Design review of a minibinder against MJ1183

The site on MJ1183, an uncharacterized protein from Methanocaldococcus jannaschii, posed a problem of mixed chemistry. A binder had to cover nonpolar side chains on a helix while also accommodating acidic groups and the exposed backbone of the neighboring loops. All structures and outcomes described here were computed predictions, not measurements.

Target sequence: MGDIMTLKLLKEENGLSPMLREFRTLVRDSNIEKVAFVGSVGVCQPFAELFGYAIRDKECYFIPDGDLNKVKKLVIKDIGMQMEDFENLNKVDAIVLFGGLAMPKYGVEVDKIKELINKLSPKKVIGVCFMSIFQKAGWDKEIDFDYLMDGFIKVSIYCKD

Starting binder sequence: GKENARLIKEYKEKAQKIIDKWIEKVIEKEPDNYTAMIYLEMLIEIVALMLAPKLKEAKTLKEKEKLVKKALAKVEDIAKEVFDDFYN

The 88-residue binder met the target with its second and third helices. Each round was made from, and compared with, the best design up to that point, called the incumbent. All mutations were in the binder.

Round 1 combined Lys54→Asp in helix 2 with Asp85→Phe in helix 3. Lys54 had hydrogen-bonded to the backbone of target Lys77 and rested against Asp78, while Asp85 had hydrogen-bonded to target Ser40 and the backbone of Gly42 and Val43. The predicted effect on binding was favorable, and both mutations were kept. Asp54 bonded to the backbone of target Ile79, and Phe85 lay against target Ser40, Val43, Met103 and Tyr106. Covering this largely nonpolar patch may have outweighed the lost hydrogen bonds, but neither mutation was tested alone.

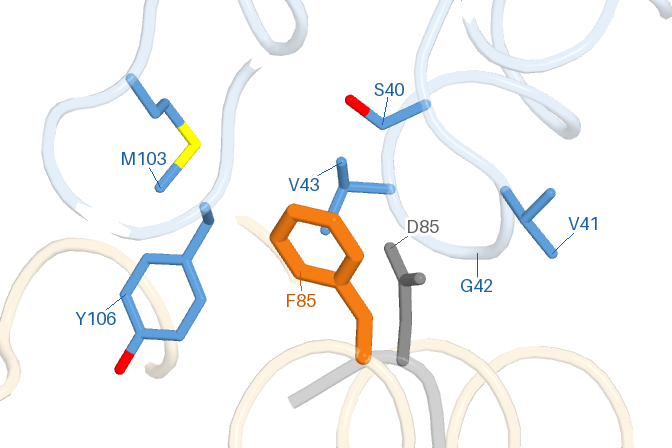
Asp85→Phe, with the old side chain in gray, the new one in orange, and target residues including Ser40, Val43, Met103 and Tyr106 in blue. Throughout, dashed lines are the polar contacts of just the one model drawn; the discussion ignores those that don't recur across predictions.

Round 2 made Phe86→Tyr in helix 3, where the ring had contacted target Val43, Met103 and Tyr106. Predicted binding was probably weaker than the incumbent's, so Phe86 stayed. Tyrosine kept the same partners, although a hydrogen bond from binder Glu81 to target Gln45, gained in round 1, disappeared. The added hydroxyl may have been poorly suited to these nonpolar neighbors.

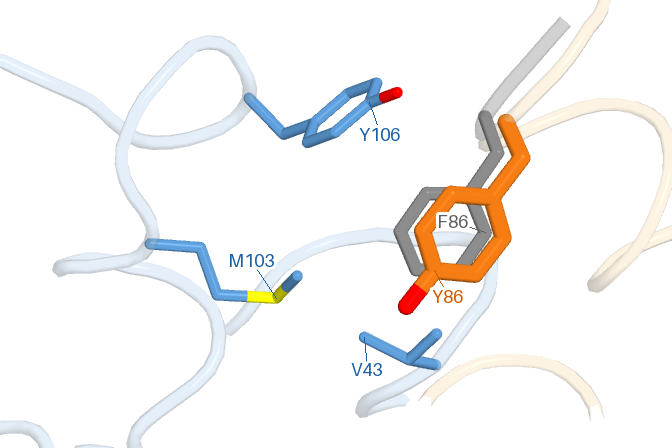
Phe86→Tyr beside target Val43, Met103 and Tyr106.

Round 3 introduced Glu30→Trp in a binder loop, where the glutamate had only grazed target Tyr106. The mutation probably weakened modelled binding and was dropped. Tryptophan found no stable partner on the target, and binder Glu81 and Val82 lost their contacts with target Gln45 and Val43, respectively. A large ring apparently had little to offer so far out on the rim.

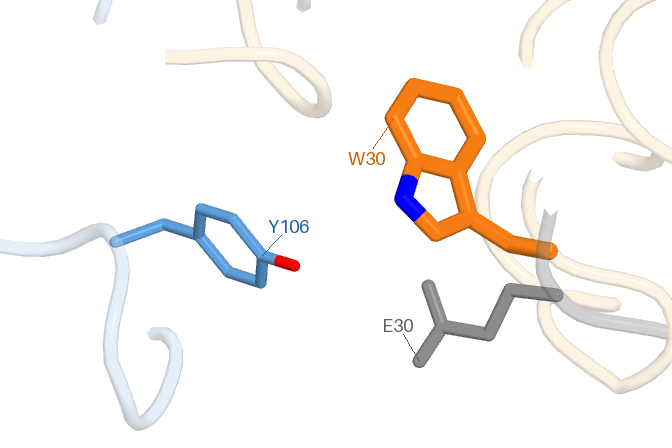
Glu30→Trp with target Tyr106.

Round 4 tested Ile38→Met in helix 2, where isoleucine had rested on target Ile153. Predicted binding got slightly better, and Met38 joined the incumbent. In this structure methionine only brushed target Ile153, and the hydrogen bond from binder Glu81 was lost, so the contacts did not explain the small gain.

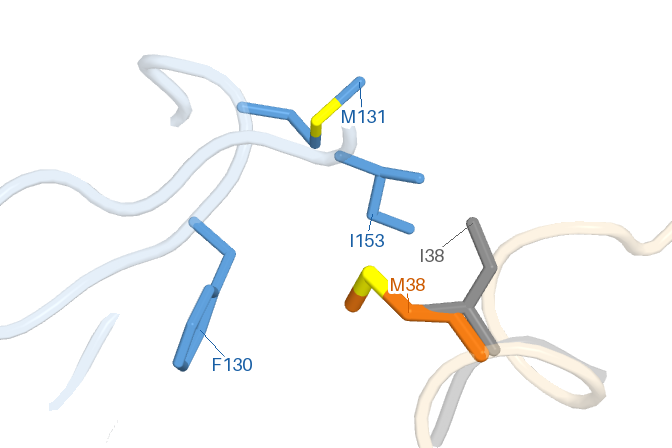
Ile38→Met near target Phe130, Met131 and Ile153.

Round 5 paired Tyr39→Leu in helix 2 with Val82→Ile in helix 3. Tyr39 had covered target Val43 and Phe47, and Val82 had also met target Val43. The variant was predicted to bind less strongly than the incumbent and was set aside. Leu39 retained both partners, whereas Ile82 made only a glancing contact with target Gly42. Either the missing aromatic ring or a poorer fit at binder position 82 could have been responsible.

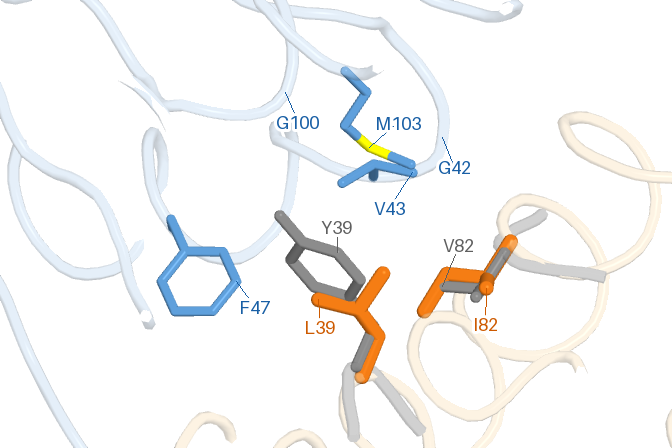
Tyr39→Leu and Val82→Ile with target Gly42, Val43, Phe47 and Met103.

Round 6 made Glu81→Gly in helix 3, where glutamate by then only skimmed target Gly42. Binding was expected to rise, and Gly81 was carried forward. Glycine made the same marginal contact and nothing changed elsewhere, leaving no clear explanation. Glycine usually destabilizes a helix, but removing a charged side chain may have eased the approach to the target loop.

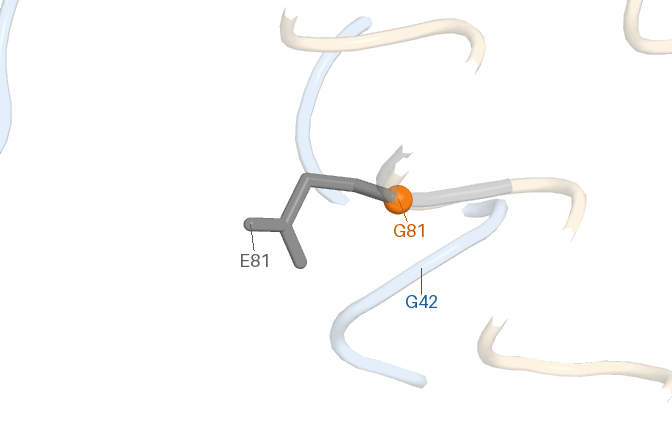
Glu81→Gly opposite target Gly42.

Round 7 tried Ala71→Val in helix 3, where the alanine methyl had sat against target Ile79. The computed effect on binding was strongly unfavorable, and Ala71 remained. Valine still met Ile79, but binder Met50 lost its contacts with target Glu49, Ile79 and Gly80. The branched side chain probably crowded a tight junction, and new contacts elsewhere, including a salt bridge from binder Glu30 to target Lys105, did not compensate.

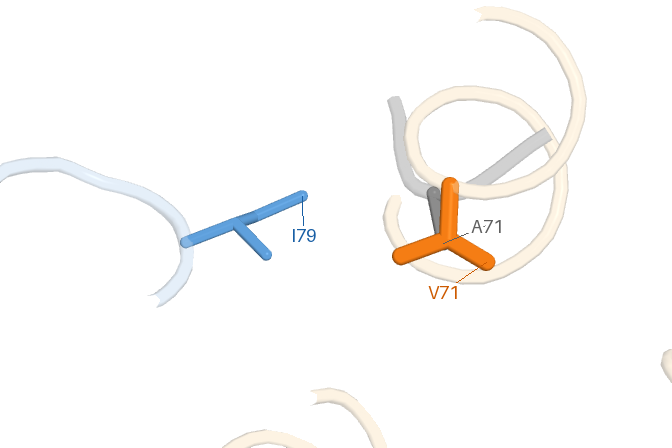
Ala71→Val beside target Ile79.

Round 8 introduced Met38→Lys. In the incumbent as it now stood, methionine lay against target Phe130 and Ile153. Binding was expected to be weaker than the incumbent's, and Met38 was retained. Lysine reached Ile153 but not Phe130, and binder Thr35 parted from target Met103. This nonpolar patch seemed to prefer an uncharged side chain, as would be expected from the cost of removing water from an ammonium group.

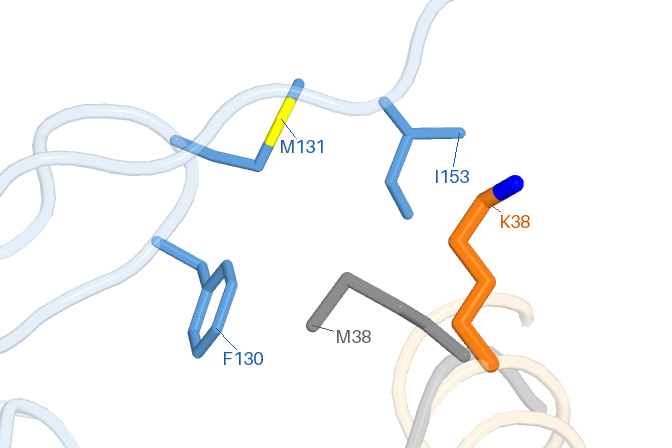
Met38→Lys near target Phe130, Met131 and Ile153.

Round 9 tested Tyr39→Phe, removing the hydroxyl from the ring that covered target Val43 and Phe47. The mutation had essentially no effect on predicted binding, and the incumbent stood. Phenylalanine kept both partners, although binder Thr35 and Met38 lost touch with target Met103 and Ile153, respectively. The hydroxyl therefore appeared dispensable.

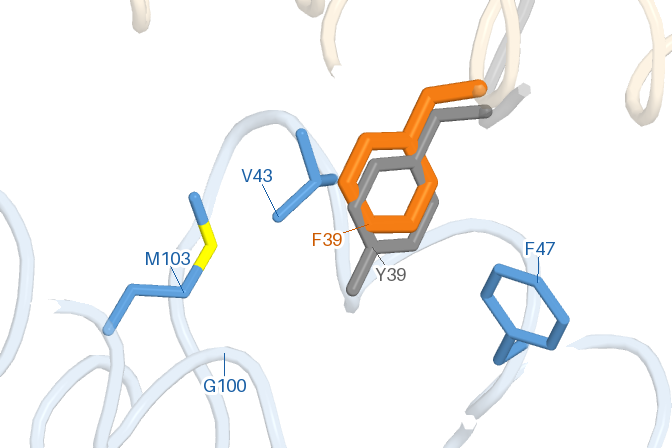
Tyr39→Phe with target Val43, Phe47, Gly100 and Met103.

Round 10 made Pro53→Phe in helix 2, where the binder's proline had leaned on the target's Tyr53. Modelled binding got worse, so proline stayed. Phenylalanine also met the tyrosine, but the hydrogen bond from binder Asp54 moved from the backbone of target Ile79 to that of Gly80, and binder Lys74 came away from Ile79. The larger ring may have shifted the binder along this loop.

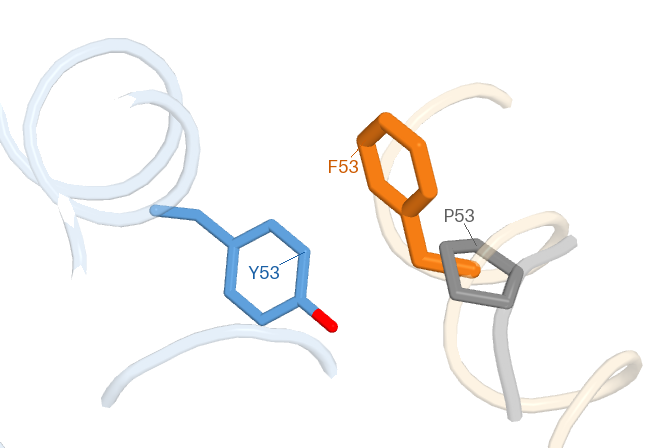
Pro53→Phe beside target Tyr53.

Round 11 combined Val26→Leu in helix 1 with Lys74→Glu in helix 3. Val26 had made no lasting target contact, whereas Lys74 had formed a salt bridge with target Glu49, lain against Ile79 and hydrogen-bonded to the backbone of Met81. The variant was predicted to bind far less strongly than the incumbent and was rejected. Leu26 remained off the interface, and Glu74 only grazed target Ile79 and Gln82. Reversing the charge near Glu49 was a plausible cause, though an effect of Leu26 on the binder's fold could not be excluded.

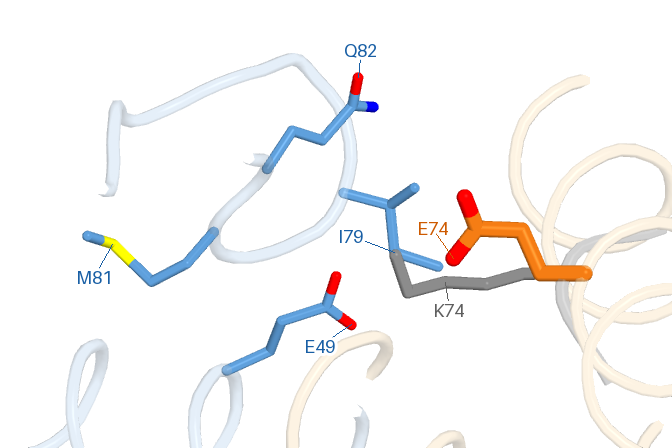
Lys74→Glu with target Glu49, Ile79, Met81 and Gln82.

Round 12 paired Met50→Asn in helix 2 with Gly81→Gln. Met50 had spanned target Glu49, Leu50, Ile79 and Gly80, while Gly81 had scarcely reached target Gly42. Binding was expected to fall sharply, and neither mutation was kept. Asn50 only brushed target Leu50 and Tyr53, and Gln81 made faint contacts with target Val41, Gly42 and Gln45. A short polar residue probably left the methionine's space unfilled, but restoring a side chain at binder position 81 may also have hurt.

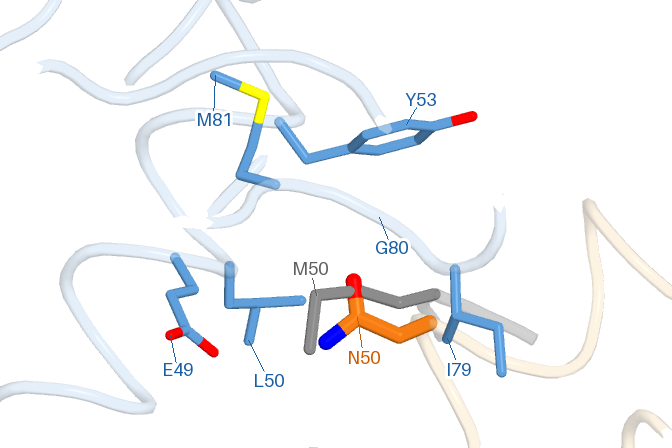
Met50→Asn with target Glu49, Leu50, Tyr53, Ile79 and Gly80.

Round 13 made Leu67→Arg and Lys70→Phe, both in helix 3. Leu67 had contacted target Asp78 and Ile79, and Lys70 had formed a salt bridge with that same aspartate. The predicted effect was strongly unfavorable, and the pair was dropped. Arg67 had no consistent target partner, while Phe70 settled on target Ile79 and the salt bridge was gone. Losing either the leucine's nonpolar cover or the charge pair could have contributed.

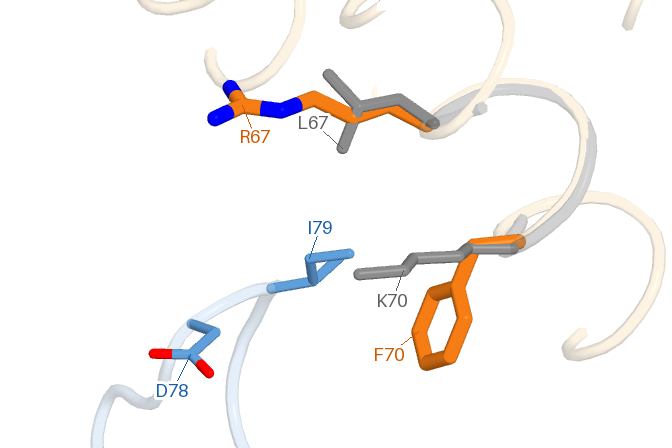
Leu67→Arg and Lys70→Phe near target Asp78 and Ile79.

Round 14 tried Asp54→Arg. The aspartate had hydrogen-bonded to the backbone of target Ile79 while sitting near the like charge of Asp78. Expected binding was on par with the incumbent's, so Asp54 stayed. Arginine formed a salt bridge with target Asp78 and bonded to the backbone of Lys77 and Asp78, but binder Lys74 lost its bond to target Met81, and binder Leu67 left Asp78. Gains and losses may have cancelled, and a salt bridge exposed to water is often worth little.

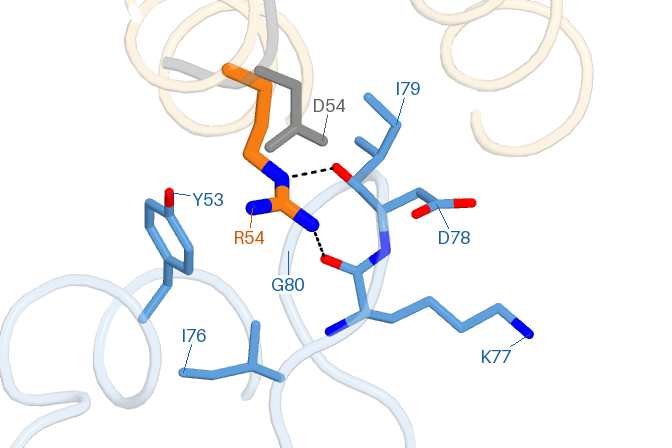
Asp54→Arg with target Lys77, Asp78, Ile79 and Gly80.

Round 15 combined Met50→Trp with Pro53→Leu. Methionine had fitted among target Glu49, Leu50, Ile79 and Gly80, and proline against target Tyr53. Together the mutations greatly weakened predicted binding and were discarded. Trp50 kept target Glu49 and Gly80 and bonded to the backbone of Ile79, but gave up packing against Leu50 and Ile79. Leu53 still met the target tyrosine, while binder Ile46 lost target Pro46. Extra bulk at either position may have pushed helix 2 out of place.

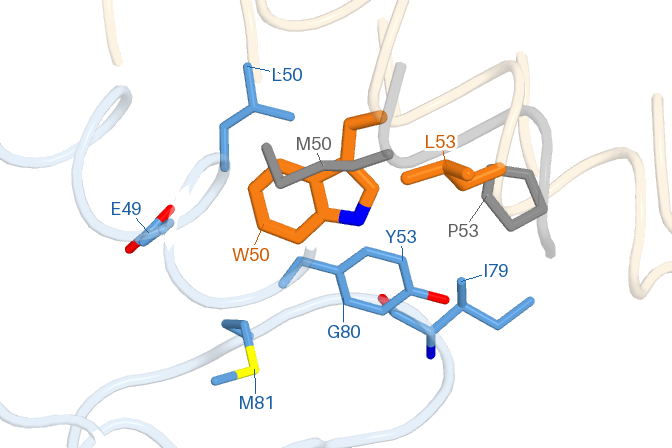
Met50→Trp and Pro53→Leu with target Glu49, Leu50, Tyr53, Ile79 and Gly80.

Round 16 tested Leu43→Trp in helix 2, where leucine had rested on target Pro46. Computed binding got much worse, and Leu43 was retained. Tryptophan reached both Pro46 and Phe47 on the target, but binder Thr35, Met38 and Tyr39 lost target Met103, Ile153 and Phe47, respectively. The indole seemed to gain its contact by displacing its neighbors.

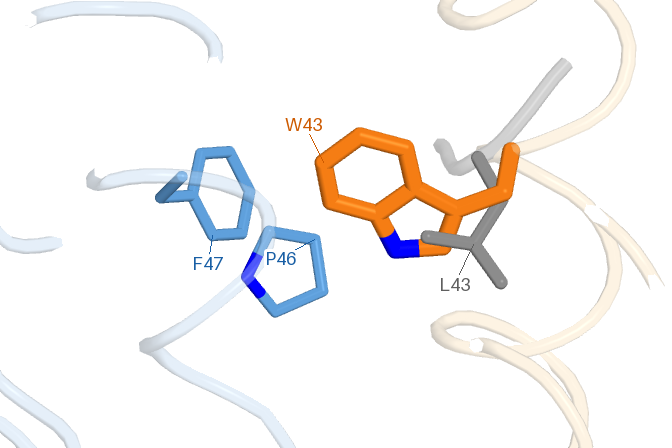
Leu43→Trp beside target Pro46 and Phe47.

The best design overall was the incumbent from round 6, carrying Ile38→Met, Lys54→Asp, Glu81→Gly and Asp85→Phe. Its predicted binding was far better than the starting design's, and its interface was modelled with confidence.

Final binder sequence: GKENARLIKEYKEKAQKIIDKWIEKVIEKEPDNYTAMMYLEMLIEIVALMLAPDLKEAKTLKEKEKLVKKALAKVEDIAKGVFDFFYN

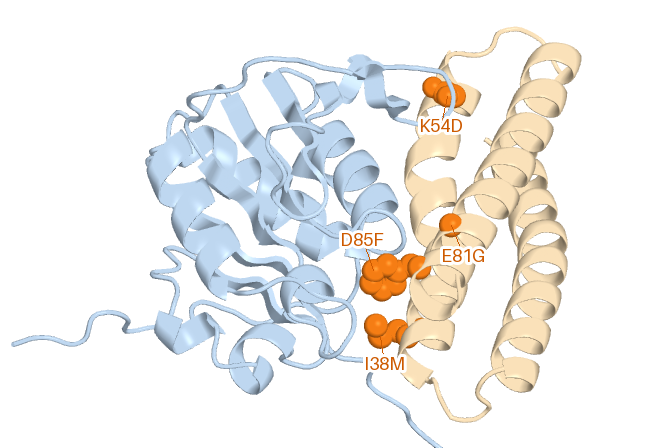
The whole final complex, with the target in pale blue, the binder in pale orange, and the side chains that differ from the start as orange spheres.

Taken together, the predictions favored a closely fitted, mostly nonpolar face on binder helix 2. Met42, Leu43, Ile46 and Leu49 covered the target's Pro46, Phe47 and Leu50, and binder Met50 reached from that target helix to the Ile79 loop. Binder position 38 fared best with methionine, and position 39 accepted either tyrosine or phenylalanine. On helix 3, the favored design placed Phe85 and Phe86 over the target patch of Val43, Met103 and Tyr106, with glycine at binder position 81. It also kept Leu67 and a small Ala71 against target Ile79, and binder Lys70 and Lys74 paired with target Asp78 and Glu49. Binder position 54 tolerated either charge, with both aspartate and arginine bonding to the target backbone.

The predictions argued against added bulk at binder positions 43, 53 and 71, against lysine at 38 and, less certainly, against tyrosine at 86 or tryptophan at 30. Replacements of binder Met50, Leu67, Lys70 and Lys74 were tested only in double mutants, but every such variant was predicted to bind far less well, which favored preserving the snug nonpolar packing around target Ile79 and the salt bridges on either side of it.